# Reading a nanobody's grip on an adenylate kinase, one mutation at a time

What does the binder have to cover? A patch of helices and loops, largely greasy, with charged residues of both signs around it. A binder here needs oily side chains for the middle and polar or charged ones for the rim.

The target is adenylate kinase isoenzyme 1-like isoform X1 from *Planococcus citri*, perhaps only one domain of it. Adenylate kinases move phosphate groups between adenine nucleotides. The binder is a nanobody, a single antibody domain that reaches its target mainly through three loops, CDR1, CDR2 and CDR3. Every structure and every binding effect described here is calculated; none has been measured.

Target sequence: MDDTLKVLYKRMNLKELRELGTFVIWVVGGPGIGKTTLCSRLARDFSLVHISISELLHDLISDNPVEGYDEISTMKKGQIVPAEFILFVLKQEMAKNMAQKPKGFLLDGFPMDLAQGTRFENEVAPVDCILYLLADNDTLIERIFYRSKLTKGSALEDPKIVYAKLKSFRDFEKPFNEYYVTQIRDINAIGEPIAVYRKCAMIINDVIIKHYALKVLIHNNAIN

Starting binder sequence: QVQLQESGGGLEQPGGSLRLSCATSGVISSALAIGWYRQAPGKQRELVATFVIRSGIEYADFVEGRFTISRDNAKNTVYLQMNGLRPEDTAVYYCHAMRFSGELGRFVDYWGQGTQVTVSS

A model of the two together, with the target as the first chain:
Amino acid sequence: MDDTLKVLYKRMNLKELRELGTFVIWVVGGPGIGKTTLCSRLARDFSLVHISISELLHDLISDNPVEGYDEISTMKKGQIVPAEFILFVLKQEMAKNMAQKPKGFLLDGFPMDLAQGTRFENEVAPVDCILYLLADNDTLIERIFYRSKLTKGSALEDPKIVYAKLKSFRDFEKPFNEYYVTQIRDINAIGEPIAVYRKCAMIINDVIIKHYALKVLIHNNAIN
Amino acid sequence: QVQLQESGGGLEQPGGSLRLSCATSGVISSALAIGWYRQAPGKQRELVATFVIRSGIEYADFVEGRFTISRDNAKNTVYLQMNGLRPEDTAVYYCHAMRFSGELGRFVDYWGQGTQVTVSS
């Protein structure tokens, strides 16, 4: 039992998230699907806090080598970073943003396996909605290599690493989709970016309306 | 290997000040949390102040603005400036760091030997 970890988790004040009705949306999709670009625009337009797991981990590496470097390197090779590490860092980032009393969080690239998702729900809050971006492997591969051509300084994508990431994602899908069948909203991500955006925006608006209605109900019950 | 060495404790009057130092073995930038805990006789060890990756600095409620944590990365040293000392601040103060071990798959805590702070009543 790690008493210091429990102390740090209690002081994060994430309990307030549930009390304020701050909703949590997970955005899940295969590598190369364009999650971060989509989420950045959605978060801006709906005034949500966007947390990209890949950017979060990149920031940890960029500032200084971290002893957890093997875990981050393992993720880059298509393997899963331990849930304890990801959840600690994610919870700290969420706690930092709670000072702004955000309407909701848009978690981009989380979870990466079922254990991460279920632990998050036990330790932080139930997920309110999962935006599930659908694309076949051929489309994902095409987008990964097209993006490499457009990005200056981008190293050649090693096909073995790309295929390993795809395999890891498809192995994750099966147990995840079975567990979260009621929370998942499927979104065809093969089409035009504006169509993908519009579908996600409709779903996010529904989540916002649901949470507003819930606040009104709680307020009316407290008065009565 | 991670090593933490505290210094700067001592005897002080109520309202006085002390500055604690923690020399580290060059691990400040790699720690997920680094800071100070204290333990009074017969009490559990409790957080005083800590840097935490991403979320920044956390202070215990009893600090009430009296203590300030700081660090000097070039010297690999973490400090605790303690002002407005009270008799209830009497405790052994420990430097603490937490890291994630990829080899062990878990968080690992590192503790210094502690430095005694005594505030006369």
């Amino acid at each position: 039992m790690d008493d210091t970890l429990k102390v740090l988790y209690k002081r994060m004040n994430l309990k307030e998230l549930r009390e304020l009705g701050t909703f949590v949306i997970w955005v899940v999709g295969g590598p190369g699907i364009g999650k971060t670009t989509l989420c950045s625009r959605l978060a801006r337009d709906f005034s949500l806090v966007h947390i990209s797991i890949s950017e979060l981990l990149h920031d940890l590496i960029s500032d200084n080598p971290v002893e957890g470097y093997d875990e981050i390197s393992t993720m880059k090779k298509g393997q899963i970073v331990p849930a304890e590490f990801i959840l600690f860092v994610l919870k700290q980032e969420m706690a930092k943003n709670m000072a702004q009393k955000p309407k909701g969080f848009l978690l981009d690239g989380f979870p990466m396996d079922l254990a991460q998702g279920t632990r998050f729900e036990n330790e932080v809050a139930p997920v309110d909605c999962i935006l599930y971006l659908l694309a076949d492997n051929d489309t994902l591969i095409e987008r990964i290599f097209y993006r490499s051509k457009l990005t200056k300084g981008s190293a050649l994508e090693d096909p073995k690493i790309v295929y390993a990431k795809l395999k890891s994602f498809r192995d994750f899908e099966k147990p995840f989709n079975e567990y979260y069948v009621t929370q998942i909203r499927d979104i065809n991500a093969i089409g035009e970016p504006i169509a993908v955006y519009r579908k996600c925006a409709m779903i996010i608006n529904d989540v916002i309306i649901k949470h507003y209605a819930l606040k009104v109900l709680i307020h009316n019950n407290a008065i009565n | 290997q991670v090593q933490l060495q505290e210094s700067g404790g001592g005897l002080e009057q109520p309202g006085g000040s002390l500055r604690l130092s923690c020399a580290t073995s060059g691990v400040i930038s790699s720690a997920l949390a680094i800071g100070w805990y204290r333990q009074a006789p017969g009490k559990q060890r409790e957080l005083v102040a800590t840097f935490v990756i991403r979320s920044g600095i956390e202070y215990a409620d009893f600090v009430e603005g009296r203590f300030t944590i700081s660090r000097d990365n070039a010297k690999n040293t973490v400090y605790l400036q303690m002002n407005g000392l009270r008799p209830e601040d009497t405790a052994v103060y420990y430097c603490h760091a937490m890291r994630f071990s990829g080899e062990l798959g878990r968080f690992v805590d590192y503790w210094g030997q502690g430095t005694q702070v005594t505030v006369s009543s």

Numbering simply counts along each chain as shown, so it will not match standard antibody schemes. The starting binder is the first template. A variant that is predicted to bind better replaces it; otherwise the template stays.

## CDR3 against P82 and F85

Start with the binder's F100, in CDR3. You are deciding whether to order the F100E variant. Does it bind better or worse than the template?

Prediction: worse, by a large margin. In the template, F100 lies against the target's P82 and F85, a greasy spot. The variant has no pose the model trusts, so its new contacts cannot be read. A likely reason is that glutamate brings a negative charge where an aromatic ring was buried. The template is unchanged.

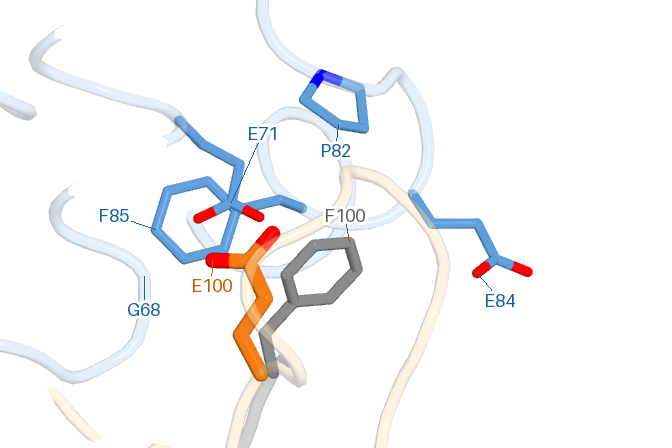
The F100E mutation laid onto the earlier design's pose, with the old side chain gray, the new one orange and target residues including P82, E84 and F85 blue. Each close-up shows one of several predicted models, with close polar atoms joined by dashes; the text counts only contacts that most of the models share.

Now take three mutations together: R54H in CDR2, with R99N and F100Q in CDR3. Do they raise, lower or preserve binding?

Prediction: they lower it, and heavily. The template's R54 forms salt bridges with the target's D59 and E93, though it also sits near the like-charged K96. R99 pairs with E67, and F100 covers P82 and F85. No reliable pose replaces these contacts. The loss plausibly reflects giving up charge and aromatic surface together, but the shares cannot be separated. The template stays.

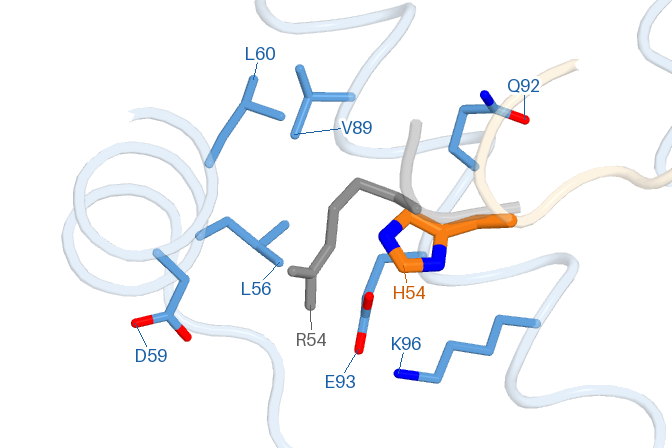
The R54H mutation, shown with target residues including D59, Q92, E93 and K96.

Stay in CDR3 for M98R, G102R and E103A. Is the combination favourable or unfavourable for binding?

Prediction: unfavourable, strongly so. Binder M98 nestles among L5, L8 and F88 of the target, while G102 only grazes E71 and E103 has no lasting contact. The variant's pose is too uncertain to interpret. Arginine's charge probably suits the oily surroundings of M98 poorly, although three changes share the blame. The template is kept.

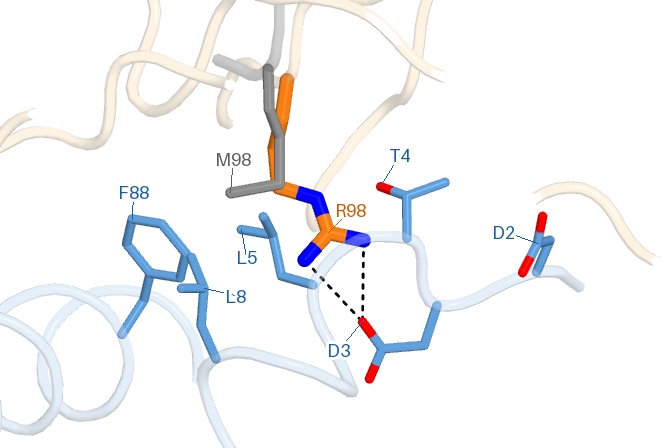
The M98R mutation, shown with target residues including L5, L8 and F88.

## CDR2 along F88, Q92 and K96

Next, a subtle swap in CDR2: I53L. Both side chains are greasy and equal in size, differing only in where they branch. Is the variant a stronger binder?

Prediction: yes, stronger. I53 touches the target's L60 and F88; L53 gives up L60, keeps F88 and adds V89 and Q92. Nearby, S55 now hydrogen-bonds to K96, while R54 loses its packing against L56, Q92 and E93. Leucine's shape may simply suit this surface better, since oiliness barely changes. L53 is carried forward in the template.

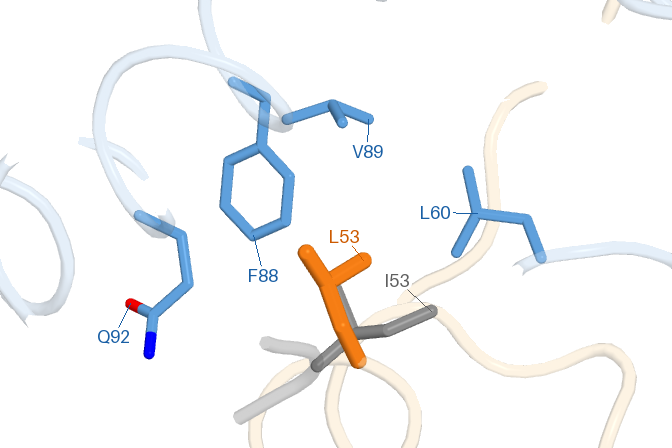
The I53L mutation, shown with target residues L60, F88, V89 and Q92.

Would you order A33S in CDR1 together with S55T in CDR2? Better or worse than the template?

Prediction: worse. Yet the listed contacts look healthy. Position 33 still only brushes the target's L8, T55 keeps the hydrogen bond to K96, and the binder's E58 even gains a salt bridge with R11. The contacts do not explain the drop, and the pair cannot be split. The template holds.

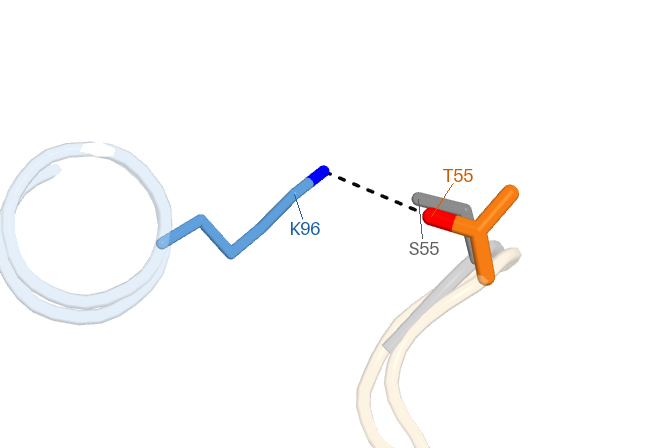
The S55T mutation, shown with target residue K96.

Keep position 55 in view and consider S55V alone. Does it raise, lower or preserve binding?

Prediction: it lowers it, by a lot. The hydrogen bond to K96 disappears, and V55 rests on Q92 instead. V52 loses Q92, and L53 loses both F88 and Q92, while E58 gains a salt bridge with R11. Valine's side chain cannot hydrogen-bond, which probably contributes. The template remains as it was.

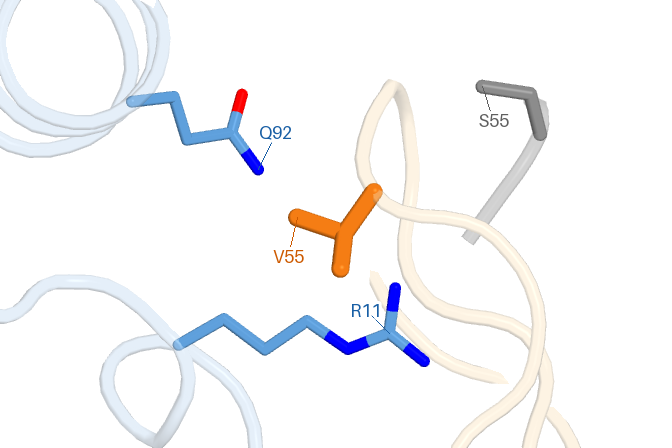
The S55V mutation, with the old binder laid onto the new pose, near target residues R11 and Q92.

Now join V27A in CDR1, R54V in CDR2 and G102T in CDR3. Favourable or unfavourable?

Prediction: unfavourable, and severely. V54 does find neighbours on the target: L60, V89, Q92 and E93. T102 reaches E71, while A27 merely grazes V66. But L53 loses F88 and Q92, and S55 trades its hydrogen bond to K96 for one to Q92. New contacts at one position may not repay those lost next door; which mutation is responsible stays open. The template does not move.

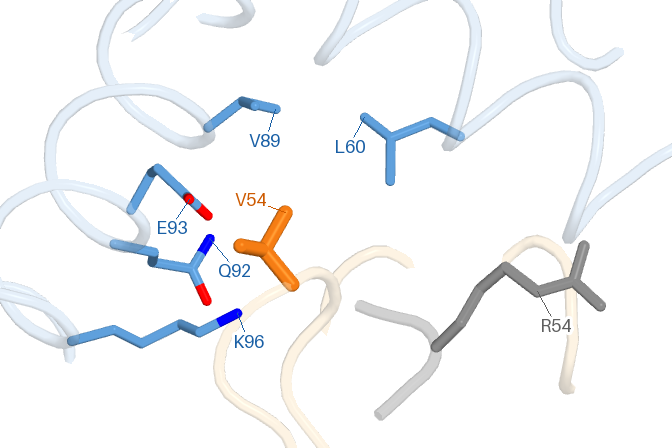
The R54V mutation, with the old binder laid onto the new pose, near target residues including L60, V89, Q92 and E93.

## CDR3 and its neighbours

Here are T50A in CDR2, and R99H and F100M in CDR3. Is this variant a stronger binder?

Prediction: no, it is a much weaker one. In the template, T50 and R99 make only glancing contacts, with L8 and with E67 and G68 respectively. F100 does more, covering E71, P82 and F85. No dependable pose shows what the replacements do. Methionine is greasy but not aromatic, so a lost ring may matter here, though the combination hides each share. The template stands.

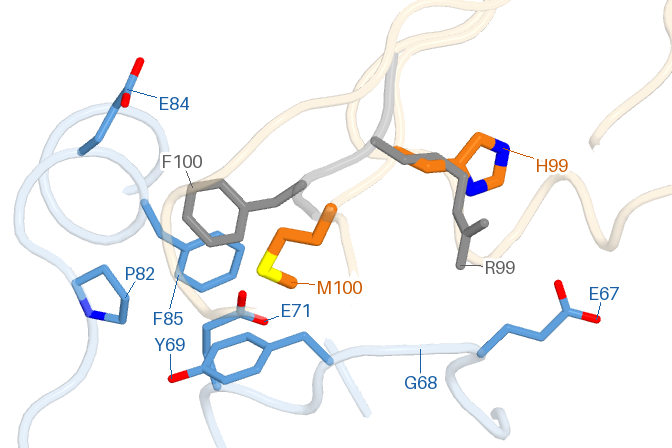
The F100M and R99H mutations laid onto the earlier design's pose, near target residues including E67, G68, P82 and F85.

What about S29A in CDR1 with F107Y and D109A in CDR3? Better or worse than the template?

Prediction: far worse. S29 touches the target's N64; F107 sits among L5, E84, F85 and F88; D109 hydrogen-bonds to T4. The variant's own pose cannot be relied on. Alanine at 109 removes the side chain that makes the T4 bond, a plausible source of loss, but the other two mutations may contribute. The template is retained.

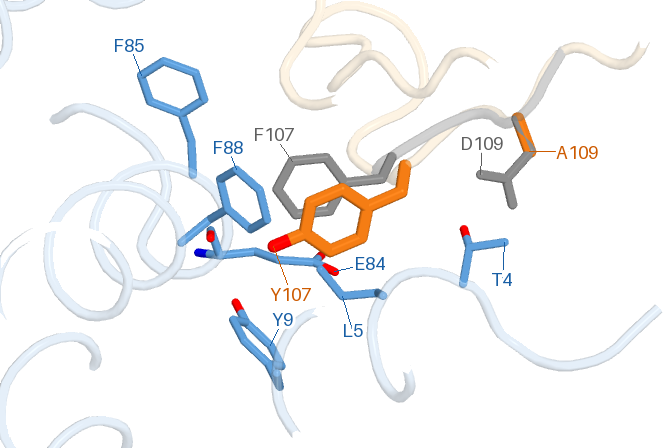
The F107Y and D109A mutations laid onto the earlier design's pose, near target residues including T4, L5, E84 and F88.

## Position 55 facing K96

Return to CDR2 with S55D. An acid now faces the target's lysine. Does it raise, lower or preserve binding?

Prediction: it preserves it. The hydrogen bond to K96 becomes a salt bridge, and E58 gains another with R11. Opposite charges suit each other, but serine already served K96, so the exchange may bring little net gain. The template keeps S55.

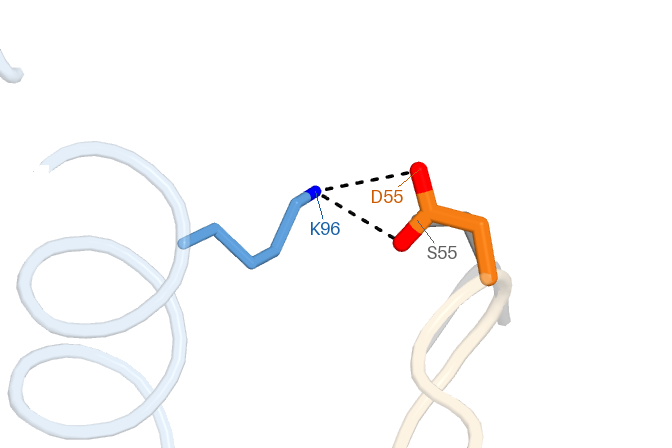
The S55D mutation, shown with target residue K96.

Add S101N, in CDR3, to S55D. Is the pair favourable or unfavourable?

Prediction: neither; it looks neutral. D55 again pairs with K96, and E58 with R11. Position 101 has no lasting target contact before or after, which probably explains why asparagine changes little. The template is still the same.

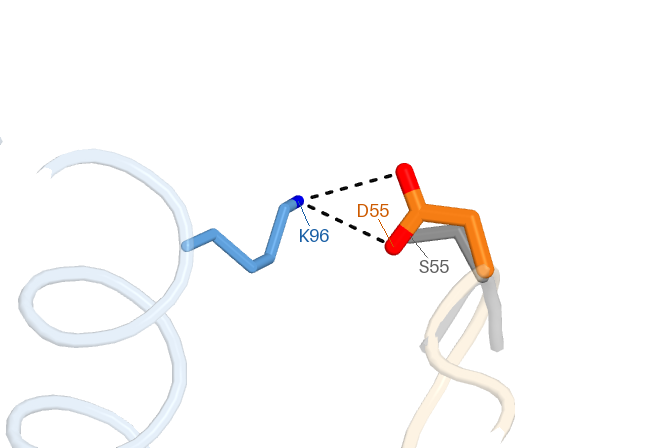
The S55D mutation from the S55D and S101N pair, shown with target residue K96.

## CDR3 across E84 and F88, and the CDR2 edge

Consider R106N and F107E, neighbours in CDR3. Is the variant a stronger binder?

Prediction: no, it is far weaker. R106 only skims the target's E84, but F107 is well buried among L5, E84, F85 and F88. No credible pose emerges for the variant. Glutamate swaps an oily ring for a negative charge close to the acidic E84, a likely problem, though R106N could add to it. The template carries on.

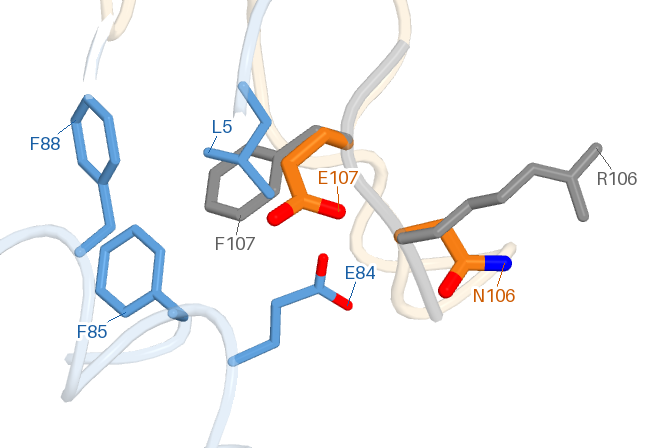
The F107E and R106N mutations laid onto the earlier design's pose, near target residues L5, E84, F85 and F88.

Back to position 100, this time with F100Y alone. Does it bind better or worse than the template?

Prediction: neither; it binds about the same. Y100 keeps all three neighbours, E71, P82 and F85. The aromatic ring survives, and that is probably what the spot needs; the added hydroxyl appears to cost and earn little. F100 stays in the template.

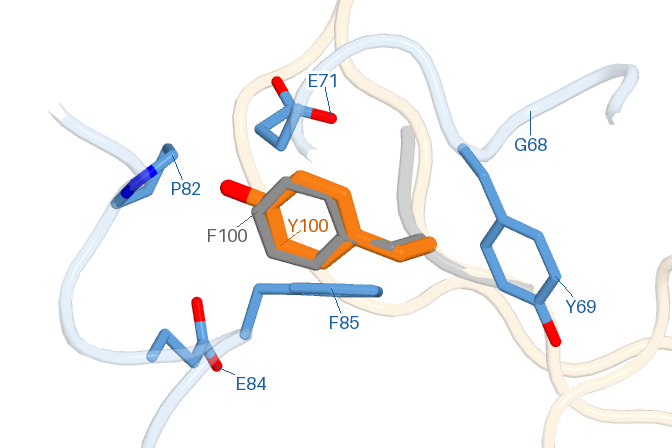
The F100Y mutation, shown with target residues including E71, P82 and F85.

Try V52L in CDR2 with G102S in CDR3. Do they raise, lower or preserve binding?

Prediction: they lower it, drastically. V52 lies on the target's F88 and Q92, whereas G102 has no steady partner. The variant's pose is not trustworthy. Leucine is bulkier than valine and may crowd this spot, but G102S has not been tested apart from it. The template is untouched.

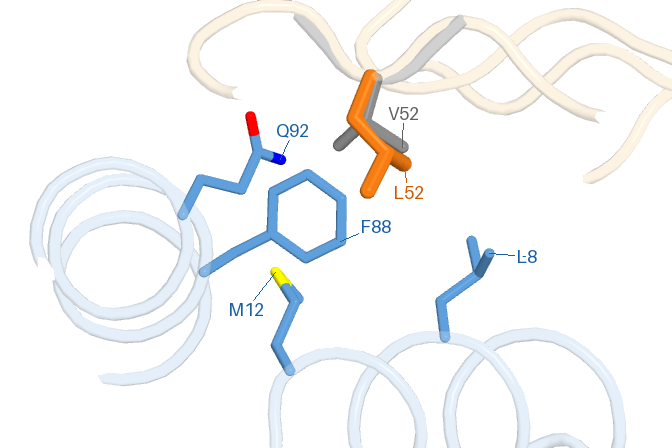
The V52L mutation, shown with target residues L8, M12, F88 and Q92.

## CDR1 and CDR3 around Y69

Two phenylalanines arrive together: I28F in CDR1 and G102F in CDR3. Favourable or unfavourable?

Prediction: favourable. Position 28 has no steady target contact either way. Position 102 changes from an empty glycine to a ring lying against Y69, E71, P82 and F85. E58 gains its salt bridge with R11, while S55 loses its hydrogen bond to K96. The new aromatic surface at 102 is the likelier contributor, though the pair was not separated. Both F28 and F102 enter the template, alongside L53.

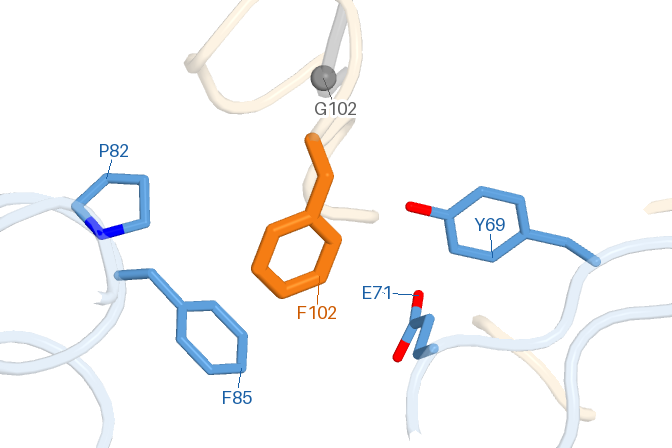
The G102F mutation, shown with target residues Y69, E71, P82 and F85.

From this template, take S29W and L32V in CDR1 with S55D in CDR2. Is the variant a stronger binder?

Prediction: yes, stronger. W29 settles on N64 and E67, where serine barely reached N64 and P65. V32 touches Y69 and F88, giving up L60 and F85. D55 forms a salt bridge with K96, which S55 had only grazed. S30 gains a backbone hydrogen bond to Y69 and packs there too. Larger aromatic surface and a restored link to K96 may both help, but no single mutation can claim the gain. All three are carried forward.

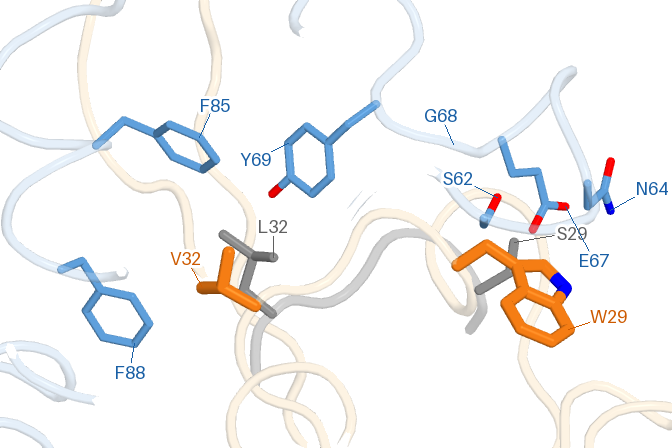
The S29W and L32V mutations, shown with target residues including N64, E67, Y69 and F88.

## The assembled interface

This last variant is the overall best, predicted to bind far better than the starting binder. It carries I28F, S29W, L32V, I53L, S55D and G102F.

Final binder sequence: QVQLQESGGGLEQPGGSLRLSCATSGVFWSAVAIGWYRQAPGKQRELVATFVLRDGIEYADFVEGRFTISRDNAKNTVYLQMNGLRPEDTAVYYCHAMRFSFELGRFVDYWGQGTQVTVSS

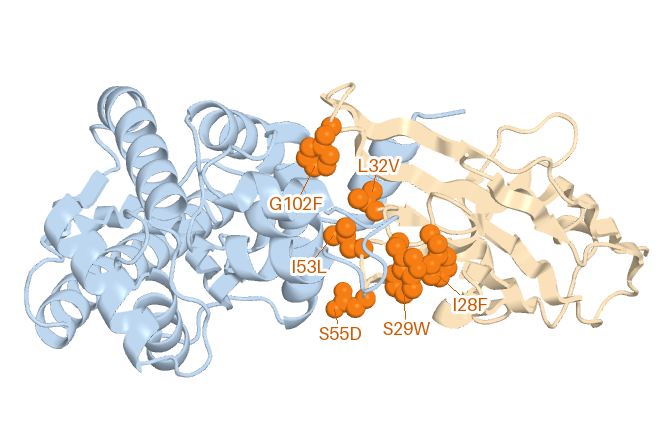
The whole final complex, with the target pale blue, the binder pale orange and the side chains that differ from the start shown as orange spheres.

## What this target wants from a binder

What do the predictions favor? First, greasy side chains over the middle of the patch. Position 100 wants an aromatic ring against P82 and F85: phenylalanine and tyrosine are predicted to serve equally, while glutamate alone is very costly. Glutamine and methionine appear only in failing combinations. Keep F107 beside L5 and F88, and M98 beside L5 and F88; their replacements were predicted to do badly, but always in company.

At 102, phenylalanine adds useful contacts around Y69 and P82, with the doubt that it came with I28F. Threonine, serine and arginine there sat in poorly predicted groups, so none is cleanly judged.

In CDR2, leucine at 53 is the clearest gain, because it was tested alone. Retain V52 against F88 and Q92, as the bulkier leucine is suspect. Position 55 should offer K96 a polar or acidic partner: serine and aspartate are predicted to be about equal in the earlier template, valine is poor, and threonine is doubtful because A33S came with it.

At the rim, keep D109 for its hydrogen bond to T4, and be wary of replacing R54, though neither was tested alone. In CDR1, tryptophan at 29 and valine at 32 belong to a favoured set, not to proven individual gains.

Above all, avoid putting charge into the oily centre, and do not judge by contact gains alone: some variants gained a salt bridge and were still predicted to bind worse.